# A minibinder against a Lactobacillaceae HTH marR-type protein

The target was the HTH marR-type domain-containing protein from Lactobacillaceae.

Target sequence: MKMAHTFYTDCSYFTAAKYTREITRIANQDFKPTGMPAAYAYILLTLEDYDELSINDLVDLLGYERSSLMRMLDKLAKQQLIEIDQVSHKNRIRLAAGSADMLKLANECLTTYSAHSQQLLGATVSKALTSGLVAATSQLQK

Starting binder: MDFERLRALEREAQRAKDASPGQLRTQFRVGLRAFREAFDDYQAALRSGRASPEELRAKGDRLERTARRLRQLLEQHREENQ

Predicted complex (target, then binder):
């Protein structure tokens, strides 16, 4: 008798990918009031923490694929939520003056998502999972 | 503006960066770059003698925002090492 595969429950690539698809659906639902997917909101939230960032800084902080990030930045700039300065080859990016209402909304959605995901997973599992993912990602980036 | 305190903050943040792994190291690197740029920009404006009081206030506010970010990172660093 052939044994069935076990990767459904013991392969970190498979299980993390499945988890990511499920939690992305939940995050996008909770960020829906912003009118944009959660991934866009995290760009704005990251810029709120710093004065100006390069594209390389955003890639390093967010872990987004570079070409995807650049398309998202173009869309955010067209919505006048960010400003992009490409003249100096530094590709400096900052929040636009008119972004304040969107940032308030994104922060409210982040709070909603944090509470919602904790309710679904439980506080203990949510904390352990997040800490484990941070540690694992750090190891893989060595 | 207390330059001695800001330089001490920079040194502390640099030590924390060098001791930090992964994402926290990246956050310190980015935060230190932003702080150093804001600090240099503020000092250049002071040295020029031509910056308006309003311009100096804006550059000082930017520098203080970057300093606040470094203090937040240092607090996070202490919590993760307990």
């Amino acid at each position: 008798m052939k044994m069935a595969h076990t990767f459904y429950t013991d392969c970190s690539y498979f299980t993390a990918a499945k988890y990511t698809r499920e939690i992305t659906r939940i995050a996008n639902q909770d960020f829906k009031p912003t009118g944009m997917p959660a991934a866009y909101a995290y760009i704005l939230l990251t810029l709120e923490d710093y004065d100006e960032l390069s594209i390389n800084d955003l890639v390093d902080l967010l872990g987004y694929e570079r070409s995807s990030l650049m398309r998202m930045l173009d869309k955010l700039a067209k919505q006048q939520l960010i400003e992009i300065d490409q003249v100096s080859h530094k590709n400096r990016i900052r929040l636009a003056a008119g972004s304040a209402d969107m940032l308030k909304l994104a922060n409210e959605c982040l709070t909603t998502y944090s509470a919602h995901s904790q309710q679904l997973l439980g506080a203990t599992v949510s904390k352990a999972l997040t800490s484990g993912l941070v540690a694992a990602t750090s190891q893989l980036q060595k | 503006m207390d330059f001695e305190r800001l330089r001490a903050l920079e040194r502390e943040a640099q030590r924390a960066k060098d001791a930090s792994p992964g994402q926290l190291r990246t956050q310190f690197r980015v935060g230190l770059r932003a702080f150093r740029e804001a600090f240099d920009d503020y000092q250049a404006a002071l040295r020029s003698g031509r910056a308006s009081p309003e311009e100096l206030r804006a550059k000082g506010d930017r520098l203080e925002r970057t300093a606040r970010r470094l203090r937040q990172l240092l607090e996070q660093h202490r919590e993760e090492n307990q």

All structures and binding effects described here were predicted by computation, not measured in a laboratory.

## The middle of helix 2

The first mutant carried the binder swaps Arg33Lys and Ala34Thr, and in the predictions it appeared to boost binding. Arg33 had formed a salt bridge with target Asp57 and a hydrogen bond to the backbone of target Glu52, but sat near the like-charged target Arg92. Lys33 kept the bridge and packed against Asp57, while Thr34 brushed target Tyr50, Glu52 and Leu53. Binder Arg69 also gained a hydrogen bond to Tyr50. Either swap could have been responsible, and both entered the baseline, the best design so far.

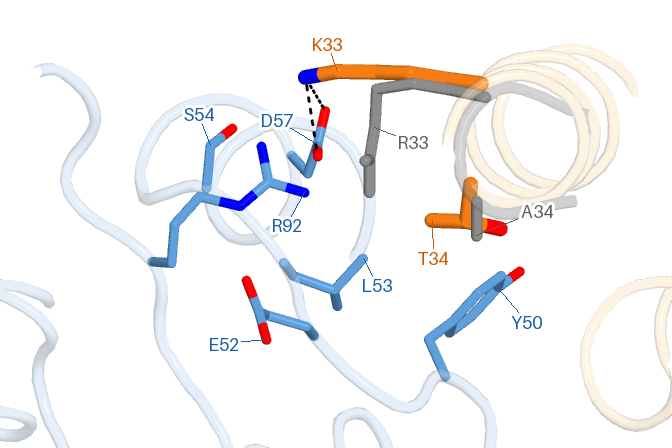
Arg33Lys and Ala34Thr, with old side chains in gray, new ones in orange, and target residues including Tyr50, Asp57 and Arg92 in blue. Only one of the repeated predictions is pictured each time, with dashes for its possible hydrogen bonds; some don't hold up in repeat predictions, and the text doesn't count them.

Applied to the baseline, Gly22Asp with Val30Trp strongly disfavored predicted binding. The backbone of loop residue Gly22 had hydrogen-bonded to target Ser138, and Val30 had nestled among target Tyr50, Asp57 and Leu61. The mutant could not be placed reliably on the target. Tryptophan may have been too bulky, or the loop may have needed glycine's flexibility.

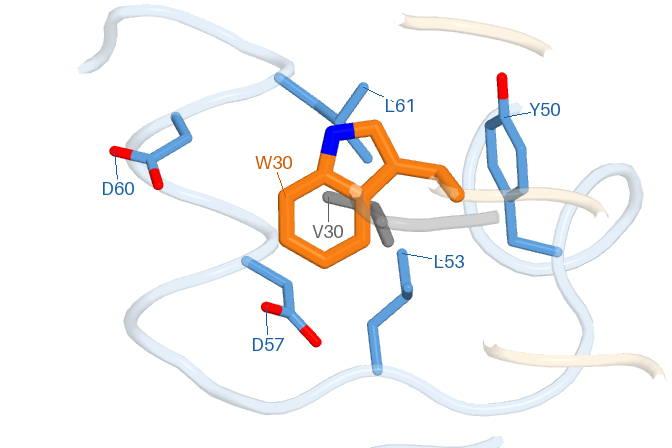
Val30Trp beside target Tyr50, Asp57 and Leu61.

## Helix 3 and the target's Asp51 loop

With Gln23Leu and Arg65Lys, modelled association was on par with the baseline, which was retained. In helix 2, leucine could not make the hydrogen bond that Gln23 had formed with the backbone of target Leu61. In helix 3, Lys65 preserved the salt bridge to target Asp51, packed against it and added a hydrogen bond to the backbone of target Glu48. Loss and gain may have cancelled, or both may have mattered little.

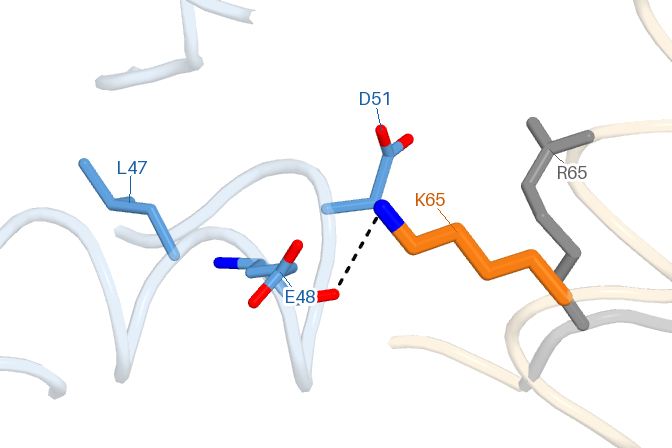
Arg65Lys with target Leu47, Glu48 and Asp51.

As computed, Arg65Leu with Arg69Tyr appeared to compromise binding. Tyr69 reproduced the arginine's packing against target Asp49 and Tyr50, along with its hydrogen bond to Tyr50. Leu65 lay against target Asp51 but had no charge to pair with it. The lost salt bridge seemed the likelier cause, although neither swap was tried alone.

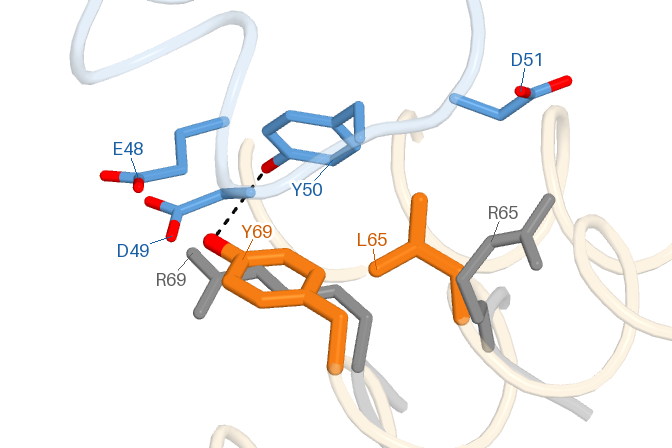
Arg65Leu and Arg69Tyr with target Asp49, Tyr50 and Asp51.

## Position 33 and the surrounding face

Introducing Pro21Leu and Lys33Leu was predicted to disfavor binding heavily. Loop position 21 only grazed target Ser138 with either side chain. Leu33 gave up the lysine's salt bridge and packing with target Asp57, which suggested that this carboxylate needed a positive partner, though replacing proline could also have altered the loop.

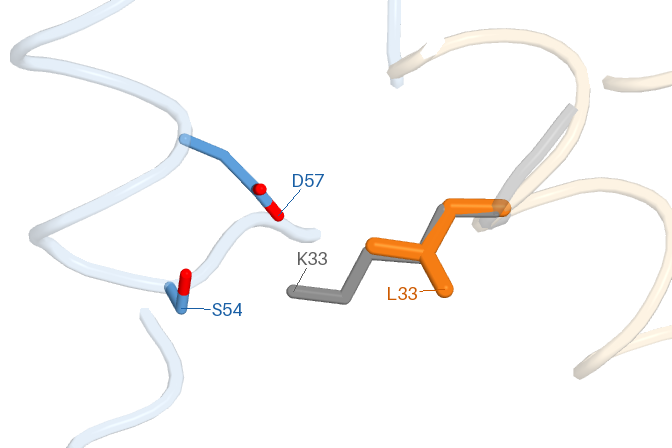
Lys33Leu near target Ser54 and Asp57.

For the binder carrying Gln23Glu and Lys33Glu, computed association was disfavored relative to the baseline. Glu23 traded the hydrogen bond to target Leu61 for glancing contacts with that residue and target Val134, Thr137 and Gln141, and binder Thr26 lost its packing against Leu61. Glu33 put a negative charge beside target Asp57, presumably turning attraction into repulsion. The contacts did not explain why this mutant suffered less than the preceding one.

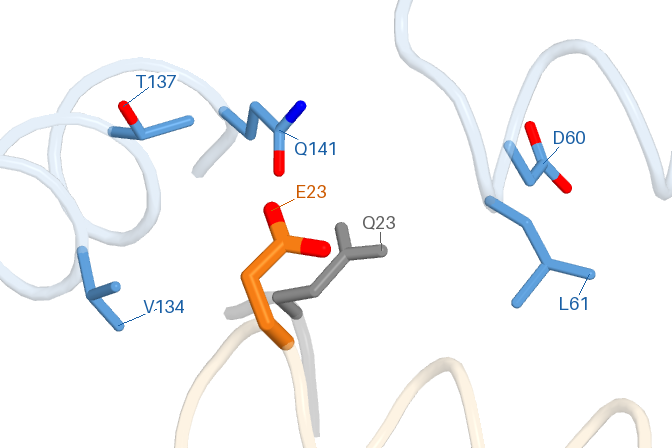
Gln23Glu with target Leu61, Val134, Thr137 and Gln141.

In the model, Lys33Leu with Arg65Tyr appeared to compromise binding severely. No dependable bound arrangement emerged, so the new contacts were unknown. The swaps removed the positive charges that had paired with target Asp57 and Asp51, plausibly loosening helices 2 and 3 from the target at once.

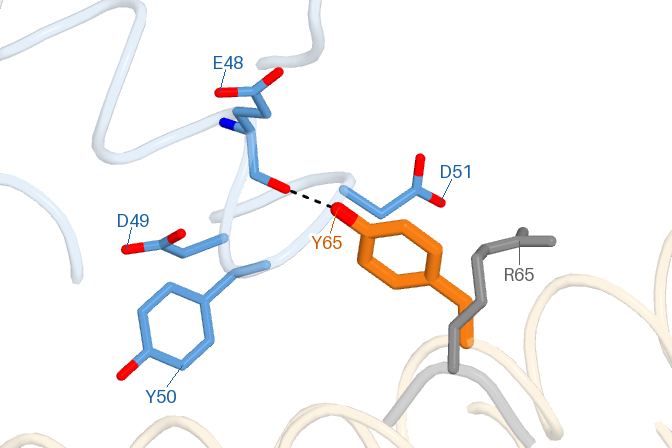
Arg65Tyr with target Glu48, Asp49, Tyr50 and Asp51.

Made on the baseline, Gly31Phe and Lys33Arg sharply disfavored predicted binding. Phe31 packed against target Tyr50, which glycine had scarcely reached, but binder Gln27 and Arg69 both lost their hydrogen bonds to that tyrosine, and Arg69 bonded to the backbone of target Asp49 instead. Arg33 kept the bridge to target Asp57 without the lysine's packing. The large ring may have crowded Tyr50, and the return to arginine may have added to the cost.

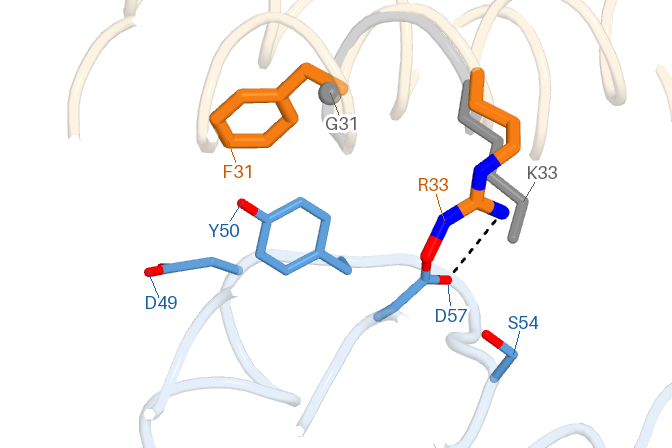
Gly31Phe and Lys33Arg with target Asp49, Tyr50 and Asp57.

## The patch around target Tyr50 and Leu61

With Thr26Arg and Val30Gly, modelled association fell far below the baseline. Thr26 had rested against target Asp60 and Leu61, next to the contacts of Val30, and the mutant had no trustworthy placement. Glycine offers no side chain for packing and tends to destabilize helices, while arginine is much longer than threonine, so either could have spoiled the fit.

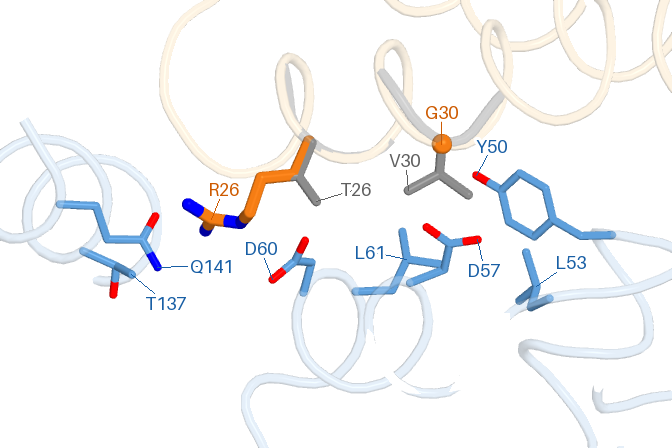
Thr26Arg and Val30Gly, laid onto the earlier design's pose, with target Tyr50, Asp57, Asp60 and Leu61.

According to the predictions, Gln27Met with Val30Trp greatly compromised binding. Gln27 had used its backbone to hydrogen-bond with target Tyr50, something methionine could also do in principle, yet the complex became too uncertain to interpret. Both mutants containing Trp30 had now behaved this way, pointing to a size limit at that position.

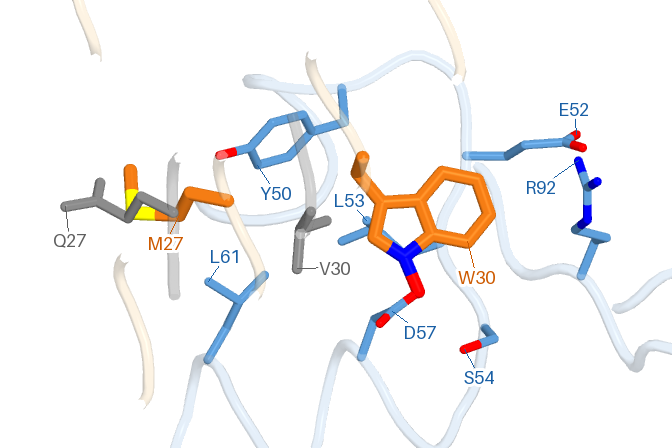
Gln27Met and Val30Trp with target Tyr50, Leu53, Asp57 and Leu61.

Applied to the baseline, Val30Ile and Arg69Phe favored predicted binding, and both were carried forward. Ile30 met the same target residues as valine, Tyr50, Asp57 and Leu61, with one more carbon. Phe69 kept the packing against target Asp49 and Tyr50 while giving up the hydrogen bond, and binder Gln27 gained packing against Tyr50. A snugger nonpolar fit around the tyrosine was a reasonable explanation, though the two contributions could not be separated.

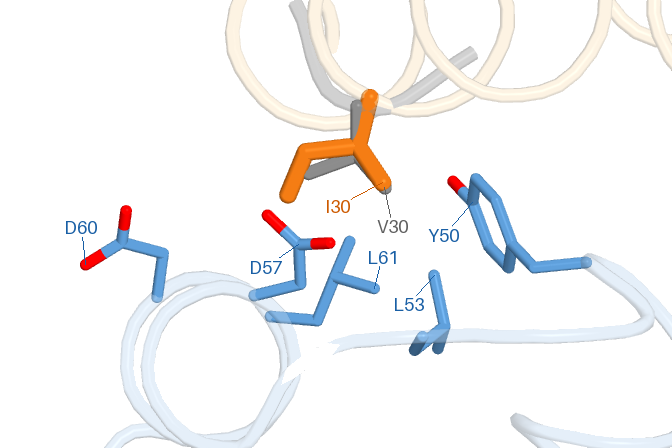
Val30Ile among target Tyr50, Leu53, Asp57 and Leu61.

For the mutant carrying Pro21Glu and Gly31Ala, computed association was favored over the baseline, and this pair was also kept. Position 21 made no lasting target contact before or after. Ala31 set its methyl group against target Tyr50, while binder Gln27 lost its recently gained packing there. Alanine may have filled a small gap and steadied the helix, but an indirect benefit from Glu21 remained possible.

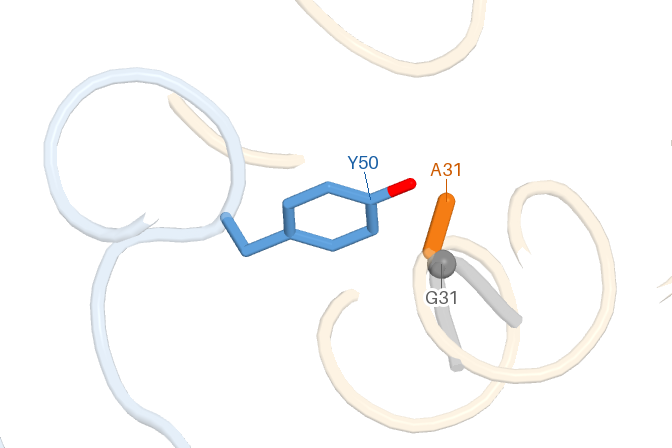
Gly31Ala beside target Tyr50.

In the model, Met1Pro with Gln27Met appeared neutral, and neither was adopted. Position 1 had no persistent contact with the target, and Met27 kept the backbone hydrogen bond to target Tyr50. This tolerance of methionine strengthened the case that tryptophan had been the problem when Gln27Met accompanied Val30Trp.

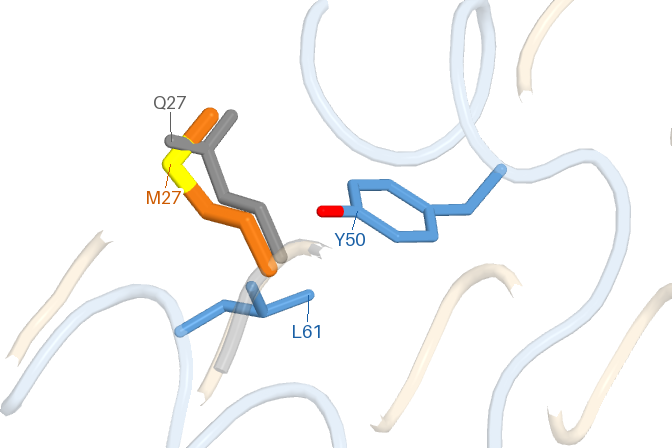
Gln27Met with target Tyr50 and Leu61.

Adding Gln27Glu and Thr34Gln to the baseline strongly disfavored computed binding. Gln34 reached further than threonine, packing against target Tyr50 and hydrogen-bonding to the backbone of target Glu52. However, Glu27 lost the backbone bond to Tyr50, and binder Ala31 lost its packing there. The longer side chain at 34 may have shifted the helix, or the new negative charge may have suited this acidic surface poorly.

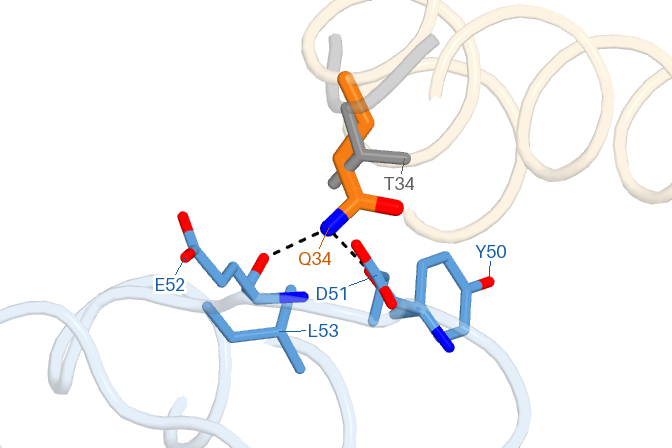
Thr34Gln with target Tyr50, Asp51, Glu52 and Leu53.

## Around the three-helix scaffold

With Ala19Gln in helix 1 and Asp40Ala in helix 2, predicted association matched the baseline, which stayed in place. Neither position engaged the target steadily in either form. Binder Gln27 exchanged its backbone bond to target Tyr50 for packing, with no evident net effect.

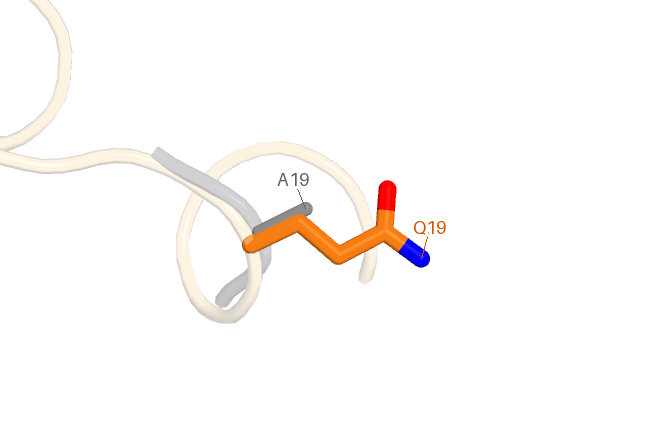
Ala19Gln, with no target residue close enough to be drawn.

As modelled, Met1Pro with Arg57Ala appeared neutral for binding and was not kept. The binder's N-terminus and its helix 3 position 57 lacked stable target contacts before and after, which probably explained why this arginine was dispensable.

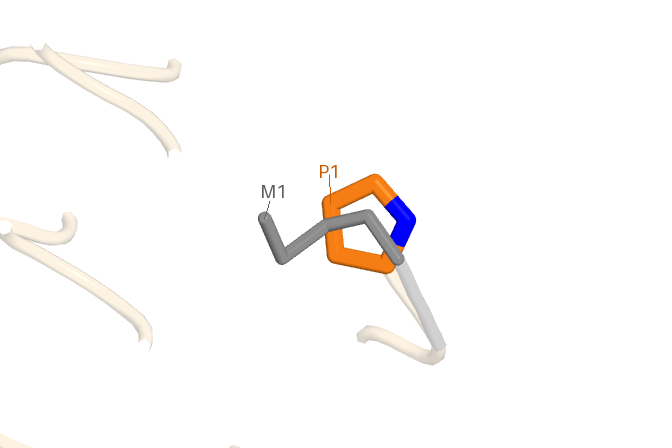
Met1Pro, with no target residue near enough to show.

Applied to the baseline, Ala19Gln and Asp61Gly were binding-neutral in the prediction and were likewise left behind. Neither binder position held a contact with the target, and even a glycine at this point in helix 3 seemed to be tolerated.

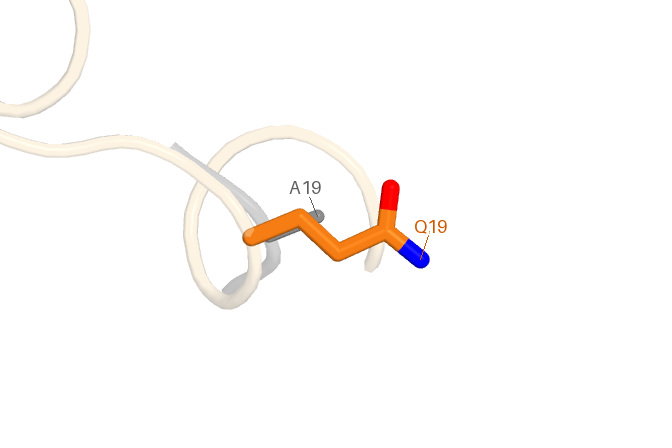
Ala19Gln, with no target residue within drawing distance.

For the binder carrying Arg62Ile and Arg65Tyr, predicted association was strongly disfavored relative to the baseline. Both arginines had formed salt bridges with target Asp51. Ile62 hardly reached that residue, while Tyr65 packed against it and hydrogen-bonded to the backbone of target Glu48. Lys65 had made those same contacts without a net penalty while keeping its charge, so leaving Asp51 without its bridges was the likely cause. Removing the like-charge approach of Arg62 to target Arg92 evidently did not compensate.

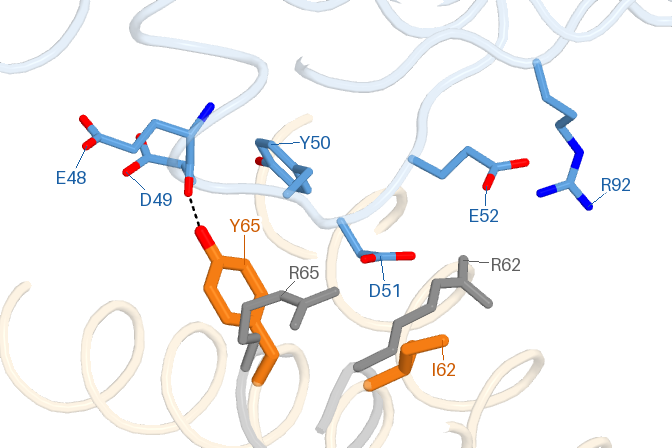
Arg62Ile and Arg65Tyr with target Glu48, Asp51 and Arg92.

## The interface as a whole

The best design combined Pro21Glu, Val30Ile, Gly31Ala, Arg33Lys, Ala34Thr and Arg69Phe. Its predicted binding was far better than that of the starting binder, and its interface was modelled with confidence.

Final binder: MDFERLRALEREAQRAKDASEGQLRTQFRIALKTFREAFDDYQAALRSGRASPEELRAKGDRLERTARFLRQLLEQHREENQ

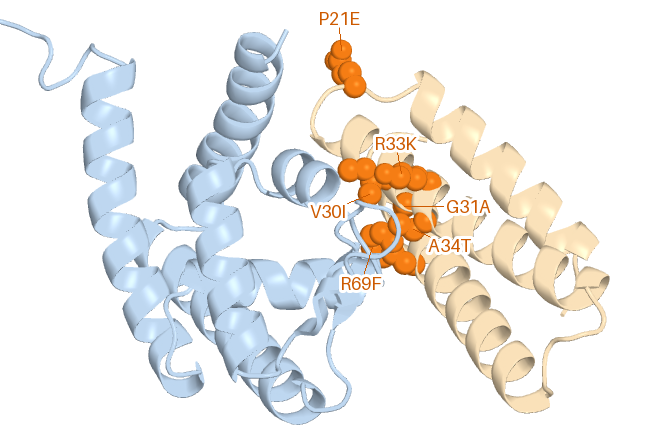
The whole final complex, with the target in pale blue, the binder in pale orange, and side chains that differ from the start as orange spheres.

The predictions favored a closely fitted nonpolar center: binder Ile30 against target Tyr50, Asp57 and Leu61, a small Ala31 against Tyr50, and an aromatic Phe69 against target Asp49 and Tyr50. Beside it, binder Thr26 packed against target Asp60, the Gln27 backbone bonded to Tyr50, and Gln23 bonded to the backbone of Leu61.

Around that center they favored complementary charges, with lysine at binder position 33 for target Asp57 and positive side chains at 62 and 65 for target Asp51, where lysine also served at 65. Binder Arg29 and Glu37 formed salt bridges with target Asp60 and Arg92, respectively, but were never varied.

The predictions went against mutants with tryptophan or glycine at binder position 30, phenylalanine at 31, leucine or glutamate at 33, glutamate at 23 or 27, or uncharged side chains at 62 and 65. Because every swap came paired with another, these preferences were inferences, and partners such as Gly22Asp, Thr26Arg and Thr34Gln remained suspect too. Overall, the computed results favored keeping the salt bridges and refining the packing around target Tyr50 in small steps.